# A nanobody against an Hpt domain-containing protein

The starting design is a 124-residue nanobody that sits on a largely helical surface of an Hpt domain-containing protein from a Gemmatimonadota bacterium. All structures and binding outcomes here come from computer models, not measurements.

Target: MDTDLPDLDTSALDRLQQWGGTKLLSQMVRLFLDNSPARLDQIRIGLQEGLVGDAERGAHSLKSSAANVGATVVSRLAAEMEDLAGRGDMAGMEALRAGLEAAMERVRERLESVLEQMSETD

Starting nanobody: QVQLVESGGSLVQPGGSLRLSCAASGRTSGILLMGWFRQAPGKEREFVAAILLSDGFINYADSAKGRFTLSRDNTKNTVYLQMNSLKPDDTAVYYCAALETSVGDKPIVYKDYWGQGTQVTVSS

Predicted starting complex, target first:
Amino acid sequence: MDTDLPDLDTSALDRLQQWGGTKLLSQMVRLFLDNSPARLDQIRIGLQEGLVGDAERGAHSLKSSAANVGATVVSRLAAEMEDLAGRGDMAGMEALRAGLEAAMERVRERLESVLEQMSETD
Amino acid sequence: QVQLVESGGSLVQPGGSLRLSCAASGRTSGILLMGWFRQAPGKEREFVAAILLSDGFINYADSAKGRFTLSRDNTKNTVYLQMNSLKPDDTAVYYCAALETSVGDKPIVYKDYWGQGTQVTVSS
């Protein structure tokens, strides 16, 4: 078990800022924060309805969008969720769900702080 | 692992238009973003525009908004920068760039790829 992943890899944010400045960084962070509740709902509802494919698609999207902003724990848990979905292991997916949601709330707080900090330096 | 080939740079008059293209080849499956930067003589390299390949979201620098349009073709491995209403201040070497990300058992790794640049000169 890889226990040392940060909730937020700030080097990812630095890279995005190098690419497109504060504007690109803030837009990508906002996109992630705006869309992640729907991806979590897609996973939750897919598991509730026995629709593993819908849950897998939600996990896949969350994995990618989290990676884009350096949300490394969320991305890893979503990748594990996607892998379990590919094996049809819905019980395993449900066992990860609470941890994924908690990780998402932690990184949301961090990313909202990043957005606030960028707004203050304007 | 990723090669970027730009084309389309030229000498144009103020008010003119150019279309730059950038083709990515090699192991392109991990590319997150493709876009354009530029560097004028004596200035730092600056962002122009980029597209997020998964969603099609496009971000433009303020200097490019309204005049430049970034697009991609059906294959997703080629991007275009349509530059209209060109001004002398747009004179620069334009670089295609790609940002690759990887997800796995280790921390996420980001890697930049850059083309060799294509010269755009806007002069009367």
């Amino acid at each position: 078990m890889d226990t040392d992943l940060p909730d937020l890899d700030t080097s990812a944010l630095d890279r995005l800022q190098q690419w497109g400045g504060t504007k690109l960084l803030s837009q990508m962070v906002r996109l992630f924060l705006d869309n992640s509740p729907a991806r979590l709902d897609q996973i939750r509802i897919g598991l509730q309805e026995g629709l593993v494919g819908d849950a897998e698609r939600g996990a896949h999207s969350l994995k990618s969008s989290a990676a884009n902003v350096g949300a490394t724990v969320v991305s890893r848990l979503a990748a594990e969720m996607e892998d379990l979905a590919g094996r049809g292991d819905m019980a395993g997916m449900e066992a990860l769900r609470a941890g994924l949601e908690a990780a998402m709330e932690r990184v949301r707080e961090r990313l909202e702080s990043v957005l606030e900090q960028m707004s203050e330096t304007d | 692992q990723v090669q970027l080939v730009e084309s389309g740079g030229s000498l144009v008059q103020p008010g003119g238009s150019l279309r730059l293209s950038c083709a990515a080849s090699g192991r392109t499956s991990g590319i997150l973003l493709m876009g354009w930067f530029r560097q004028a003589p004596g200035k730092e390299r600056e962002f122009v525009a980029a597209i997020l390949l998964s969603d099609g979201f496009i971000n433009y620098a303020d200097s490019a908004k309204g005049r430049f349009t970034l697009s991609r073709d059906n294959t997703k491995n080629t991007v275009y920068l349509q530059m209209n209403s060109l001004k002398p201040d747009d004179t620069a070497v334009y670089y295609c760039a790609a940002l690759e990300t990887s997800v796995g058992d280790k921390p996420i790794v980001y890697k930049d790829y850059w083309g060799q640049g294509t010269q755009v000169t806007v002069s009367s």

Numbering runs sequentially along each chain, without an antibody scheme. The binder surrounds target Trp19 with Leu33 (CDR1), Phe37 and Phe47 (framework), Ala50 (CDR2), and Ala97 and Leu99 (CDR3). CDR2 also meets target Leu24, Gln27 and Met28, while CDR3 reaches from target Ala12 and Arg15 to Lys63 and Ala67.

Every substitution is in the binder. Each mutant is made from, and compared with, the best design so far, called the parent sequence.

## Phe57Trp + Ala97Tyr

Phe57 rests against target Gln27, and Ala97 against target Trp19. This mutant is predicted to stick less well than the parent sequence. It has no reliable modelled placement, so its contacts are unknown. Tyrosine may overfill the space beside Trp19.

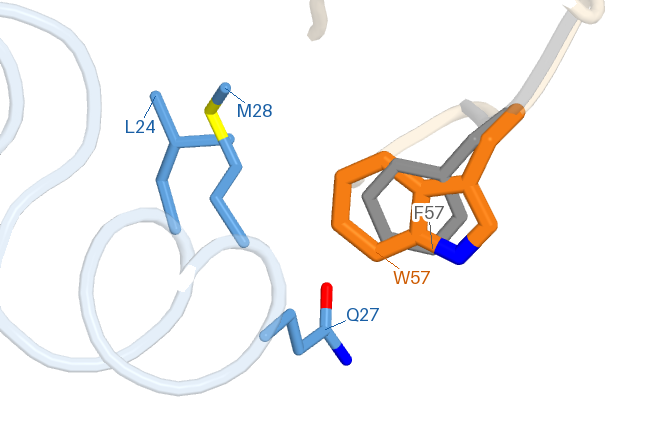
Phe57Trp overlaid on the parent pose near target Leu24, Gln27 and Met28, with the old side chain gray, the new orange and target residues blue. In every panel, a dashed line is a polar contact in that particular model; the text counts only contacts that most of the models share.

## Leu99Arg + Ile108Val + Asp112Lys

Leu99 touches target Arg15 and Trp19, and Ile108 target Ala67 and Thr72. Asp112 forms a salt bridge with Arg15 and a hydrogen bond with Trp19. Predicted binding shows a loss. The pose is uncertain, but new positive charges near Arg15 plausibly repel it.

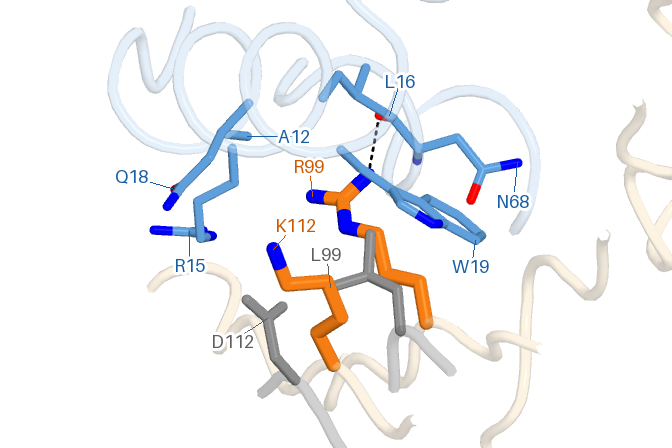
Leu99Arg and Asp112Lys near target Arg15 and Trp19.

## Leu33Phe + Leu52Asn + Asp105Lys

Leu33 contacts target Trp19 and Leu52 target Met28, while Asp105 has no consistent partner. With these substitutions, the binder is expected to bind less tightly. No clear pose emerges. Phenylalanine could crowd Trp19, and polar asparagine may suit Met28 poorly.

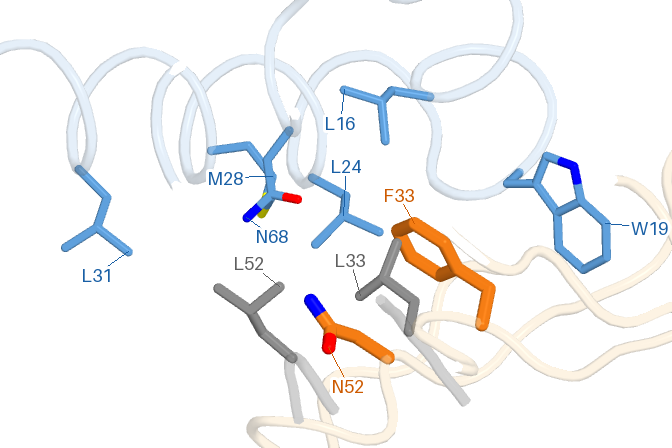
Leu33Phe and Leu52Asn near target Trp19 and Met28.

## Leu32Lys + Leu52Thr + Phe57His

Leu32, Leu52 and Phe57 lie against target Asn68, Met28 and Gln27, respectively. Grafting in these substitutions loosens the predicted grip. The complex is unresolved, though making all three sites more polar probably weakens hydrophobic packing.

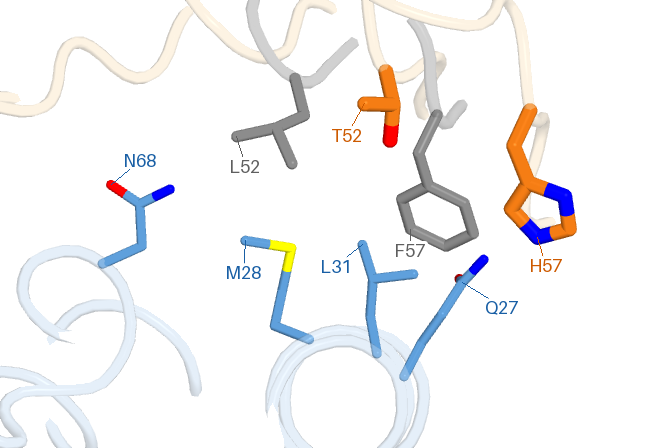
Phe57His and Leu52Thr near target Gln27 and Met28.

## Gly35Lys + Leu52Val + Tyr110Ile

Gly35 grazes target Trp19, and Leu52 meets target Met28. Tyr110 contacts target Ala12, Arg15 and Ala67, hydrogen-bonding to Arg15 through its own backbone and to the backbone of Ala67. The mutant is predicted to stick less well, with no dependable pose. Lysine may bury a charge where there is little room.

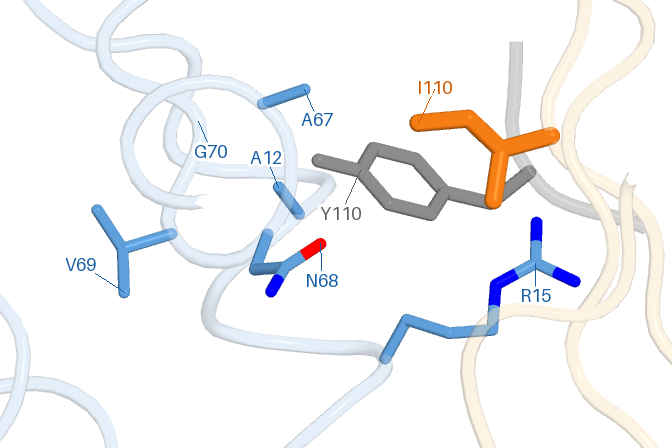
Tyr110Ile overlaid on the parent pose near target Ala12, Arg15 and Ala67.

## Gly35Tyr + Ala50Arg

Gly35 and Ala50 are small residues bordering target Trp19. The computed result is a loss relative to the parent sequence. Docking is uncertain, but these large side chains may fill space the tryptophan needs.

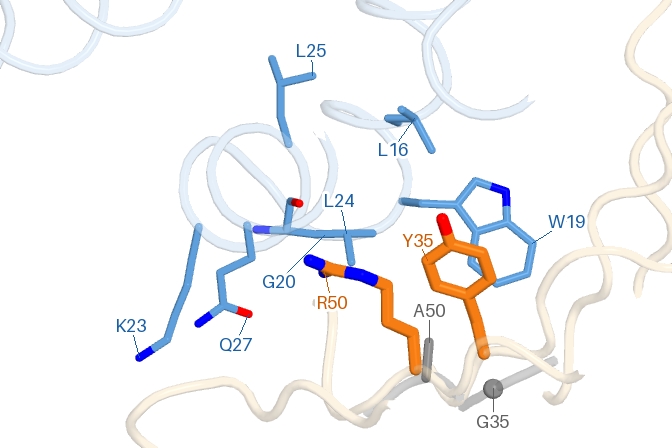
Ala50Arg and Gly35Tyr overlaid on the parent pose near target Trp19 and Leu24.

## Ala50Asp + Phe57Leu + Leu99Ile

Ala50 touches target Trp19, Phe57 target Gln27, and Leu99 target Arg15 and Trp19. This binder is expected to bind less tightly, and its placement is unclear. Aspartate is a plausible cause, since burying a charge beside an aromatic ring costs its hydration.

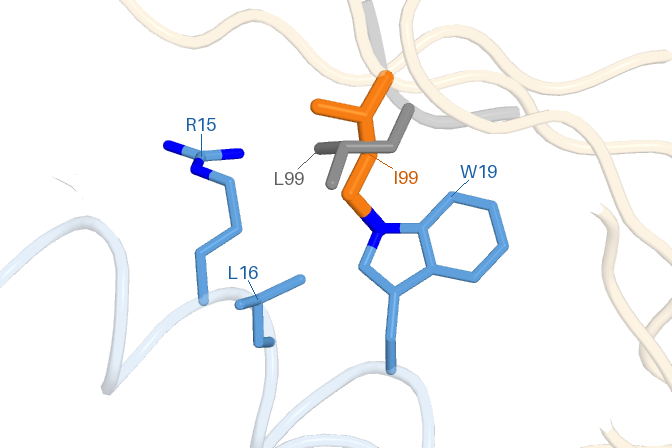
Leu99Ile near target Arg15, Leu16 and Trp19.

## Val103Gln + Tyr110Leu

Val103 leans on target Lys63, and Tyr110 spans target Ala12, Arg15 and Ala67. Grafting in this pair improves the predicted grip, and the mutant becomes the parent sequence.

Gln103 has no lasting contact. Leu110 keeps the Ala12 contact and the backbone hydrogen bond to Arg15, which needs no particular side chain, but leaves Ala67. These thinner contacts do not explain the gain, and neither substitution can be credited alone.

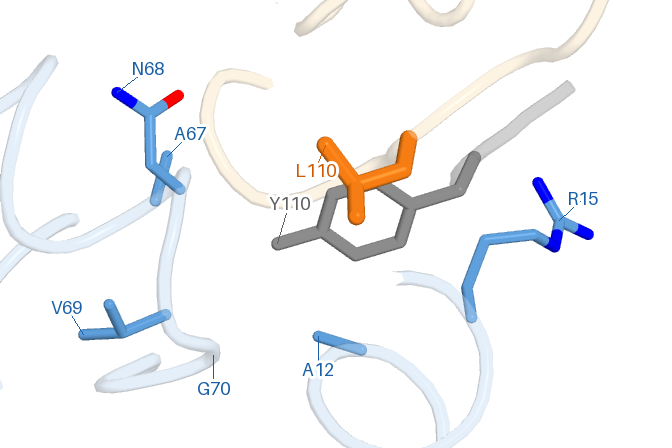
Tyr110Leu near target Ala12, Arg15 and Ala67.

## Leu33Gly + Leu99Phe

Leu33 now touches target Trp19 and Leu24, and Leu99 target Arg15 and Trp19. The mutant is predicted to stick far less well and has no trustworthy pose. Glycine may leave a cavity beside Trp19 while phenylalanine crowds it.

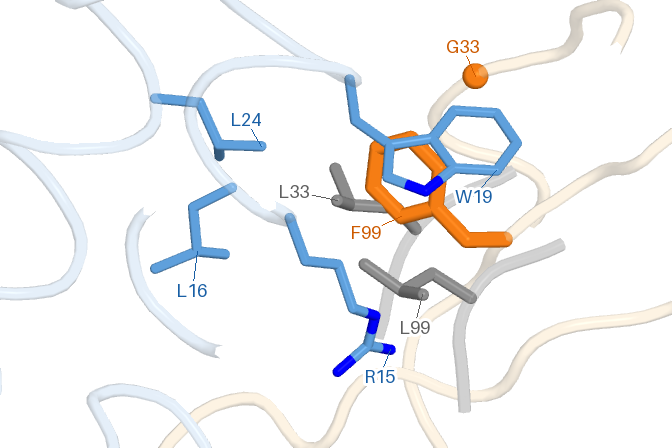
Leu99Phe and Leu33Gly near target Arg15, Trp19 and Leu24.

## Leu32Pro + Leu33Asp

Leu32 contacts target Met28 and Asn68, and Leu33 target Trp19 and Leu24. Computed binding shows a loss, with the pose unresolved. Proline could distort CDR1, and aspartate likely suits these nonpolar neighbours poorly.

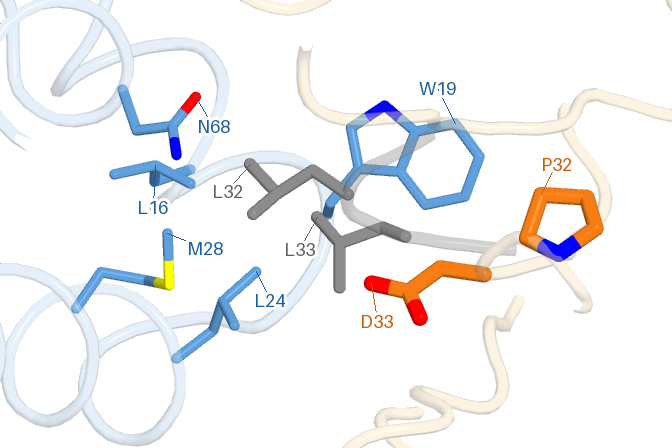
Leu33Asp and Leu32Pro near target Trp19, Leu24, Met28 and Asn68.

## Gly35Phe + Leu110Phe

Gly35 skims target Trp19, while Leu110 touches target Ala12 and bonds to Arg15 through its backbone. Binding is expected to be far weaker, and no pose is reliable. Every larger residue tried at position 35 accompanies a loss, suggesting limited room, although none is tested alone.

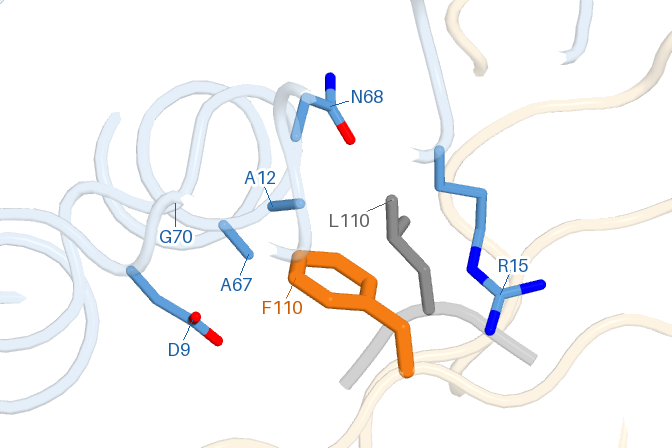
Leu110Phe near target Ala12, Arg15 and Asn68.

## Leu52Ile + Thr101Arg + Pro107Gly

Leu52 touches target Met28, Thr101 hydrogen-bonds to target Asn68, and Pro107 has no regular partner. Grafting in these substitutions greatly improves the predicted grip, giving a new parent sequence.

Ile52 contacts target Leu24, Gln27 and Met28. Arg101 keeps the Asn68 bond and also lies along target Ser64 and Ala67, while Gly107 makes no sustained contact. Binder Ala50 regains contact with target Trp19, and binder Asn59 meets Leu24 and bonds to the Trp19 backbone. Binder Leu32 loses Met28, and binder Phe57 loses Leu24.

Isoleucine's branched shape and arginine's reach plausibly cover the helices better, but their contributions cannot be separated from glycine's.

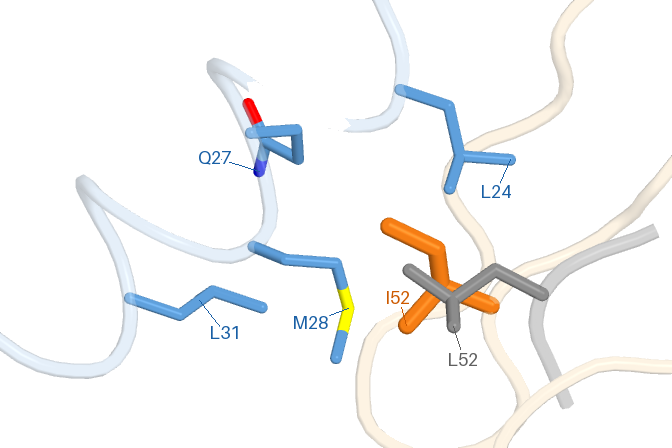
Leu52Ile near target Leu24, Gln27 and Met28.

## Asp105Arg + Lys106Gly + Ile108Leu

Asp105 has no stable contact, Lys106 forms a salt bridge with target Asp4, and Ile108 touches target Lys63 and Ala67. The mutant is predicted to stick far less well.

Arg105 finds no steady partner, Gly106 only brushes target Arg76, and Leu108 keeps isoleucine's contacts. Although binder Leu32 regains target Met28, losing the salt bridge probably matters more.

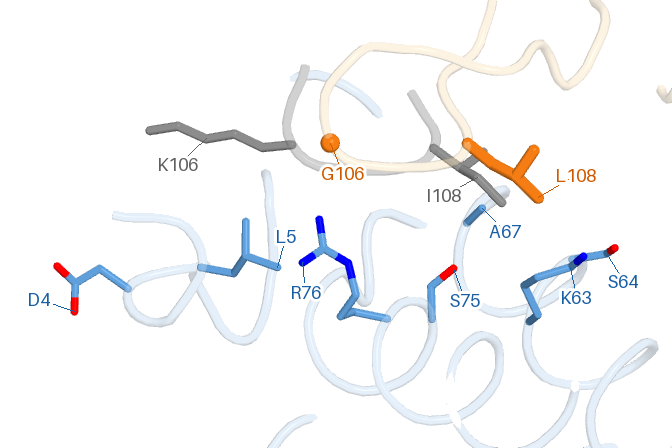
Ile108Leu and Lys106Gly near target Asp4, Lys63, Ala67 and Arg76.

## Lys106Gly + Ile108Leu

The same Lys106 bridge to target Asp4 and Ile108 contacts with target Lys63 and Ala67 are at stake, with Asp105 retained. The computed result is a large loss, without a clear pose. The drop therefore does not require Asp105Arg, though either remaining substitution could be responsible.

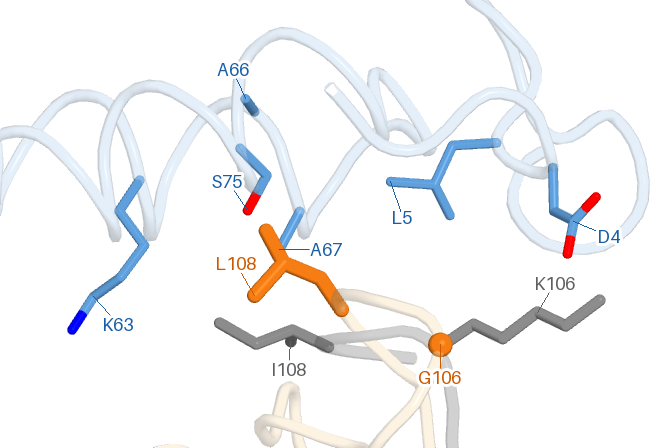
Ile108Leu and Lys106Gly overlaid on the parent pose near target Asp4, Lys63 and Ala67.

## Phe57Met + Leu110Phe + Asp112Tyr

Phe57 meets target Gln27, Leu110 now touches target Ala12 and Asn68, and Asp112 pairs with target Arg15. This binder is expected to bind far less tightly. Its placement is uncertain, but tyrosine cannot supply the charge that complements Arg15.

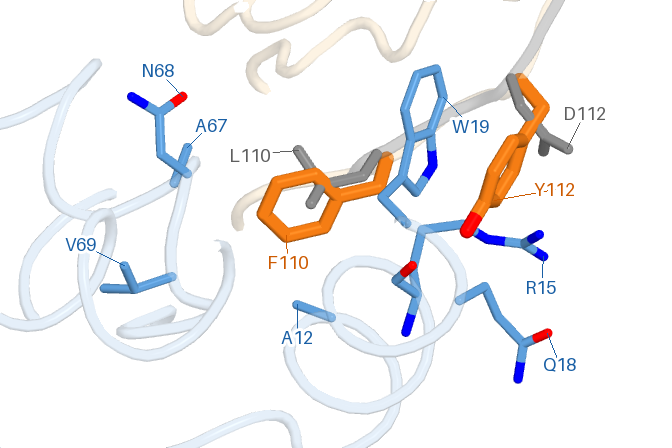
Leu110Phe and Asp112Tyr overlaid on the parent pose near target Ala12, Arg15 and Asn68.

## Leu32His + Leu33Val

Leu32 touches target Asn68, and Leu33 target Trp19 and Leu24. Grafting in this pair greatly loosens the predicted grip.

The binder shifts. His32 hydrogen-bonds to target Gln27, and Val33 keeps Trp19 and Leu24. Binder Ile52 and Phe57 gain contact with target Lys23, which also forms a salt bridge with binder Asp55. However, binder Phe47, Ala50 and Ile52 lose target Gly20, Trp19 and Gln27, respectively. The new bonds apparently cannot repay the disturbed packing.

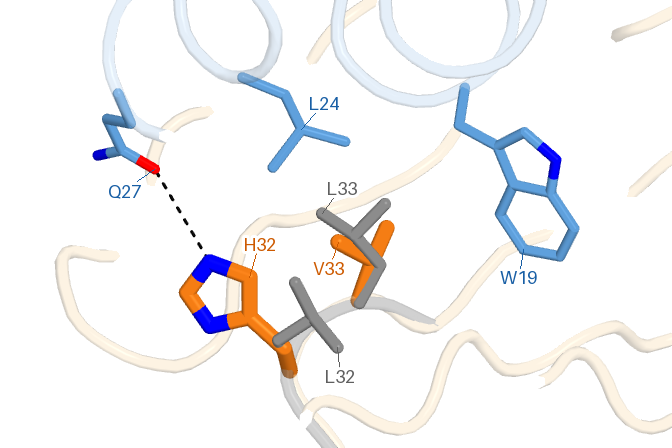
Leu33Val and Leu32His near target Trp19, Leu24 and Gln27, with the old binder overlaid on the new pose.

## Phe57Ser + Gly104Tyr + Asp112Asn

Phe57 lies against target Gln27, Gly104 has no consistent partner, and Asp112 pairs with target Arg15. The mutant is predicted to stick far less well.

Ser57 hydrogen-bonds to Gln27 and Asn112 to target Trp19, while Tyr104 makes no lasting contact. Binder Leu32 gains target Met28, but binder Asp55 and Asn59 lose their bonds to Gln27 and the Trp19 backbone. Neutral hydrogen bonds seem a poor trade for aromatic packing and a salt bridge.

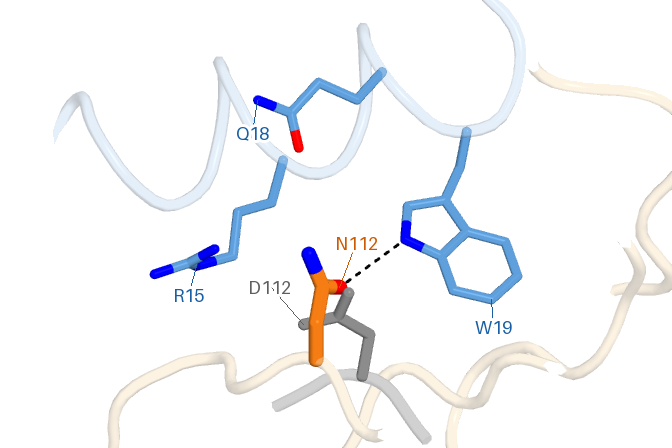
Asp112Asn near target Arg15, Gln18 and Trp19.

## Leu33Ile + Leu99Pro

Both leucines touch target Trp19, and Leu33 also meets target Leu24. Predicted binding shows a large loss, with no dependable pose. Proline may bend CDR3, and isoleucine's different branching may fit Trp19 less well.

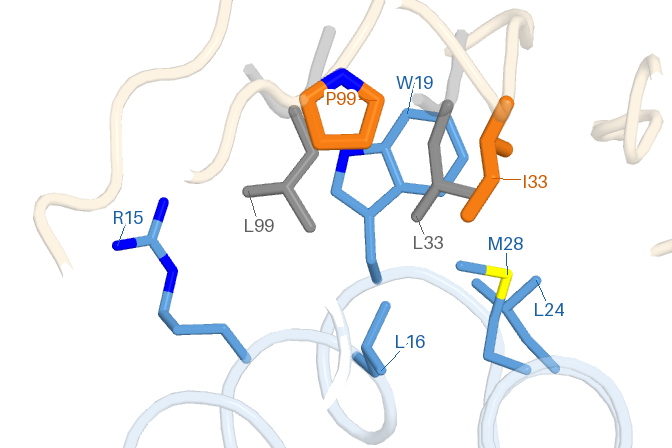
Leu33Ile and Leu99Pro near target Trp19 and Leu24.

## The final design

The best design carries Leu52Ile + Thr101Arg + Val103Gln + Pro107Gly + Tyr110Leu. It is predicted to bind far better than the start, with a confidently modelled interface.

Final nanobody: QVQLVESGGSLVQPGGSLRLSCAASGRTSGILLMGWFRQAPGKEREFVAAIILSDGFINYADSAKGRFTLSRDNTKNTVYLQMNSLKPDDTAVYYCAALERSQGDKGIVLKDYWGQGTQVTVSS

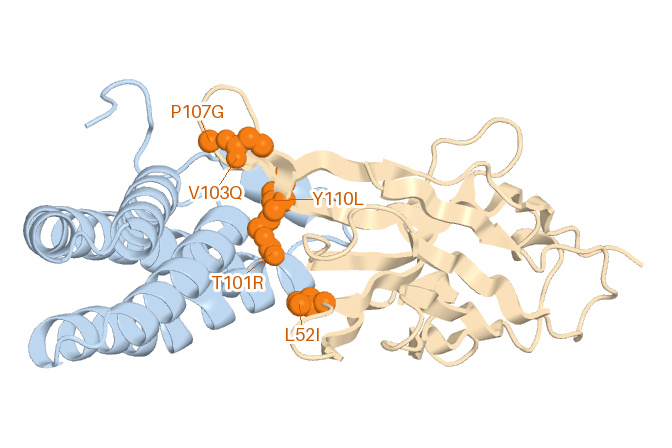
The final complex, with target pale blue, binder pale orange and side chains that differ from the start as orange spheres.

## What this target wants

Because substitutions come in groups, preferences at single positions are inferences. The predictions favor a hydrophobic pocket for target Trp19, lined by binder Leu33, Phe37, Phe47 and Leu99, with small residues at 35, 50 and 97.

On target Leu24, Gln27 and Met28, they favor the nonpolar bulk of binder Ile52 and Phe57, supported by hydrogen bonds from binder Asp55 to Gln27 and binder Asn59 to the backbone of target Trp19 and Gly20.

Around target Ala12 and Lys63 to Asn68, they favor aliphatic binder Leu32, Ile108 and Leu110, plus the long, hydrogen-bonding Arg101. Complementary charges complete the interface: binder Asp112 with target Arg15, and binder Lys106 with target Asp4.

The predictions disfavor crowding or charging the Trp19 pocket, replacing its leucines, putting polar residues at 52 or 57, and giving up either salt bridge.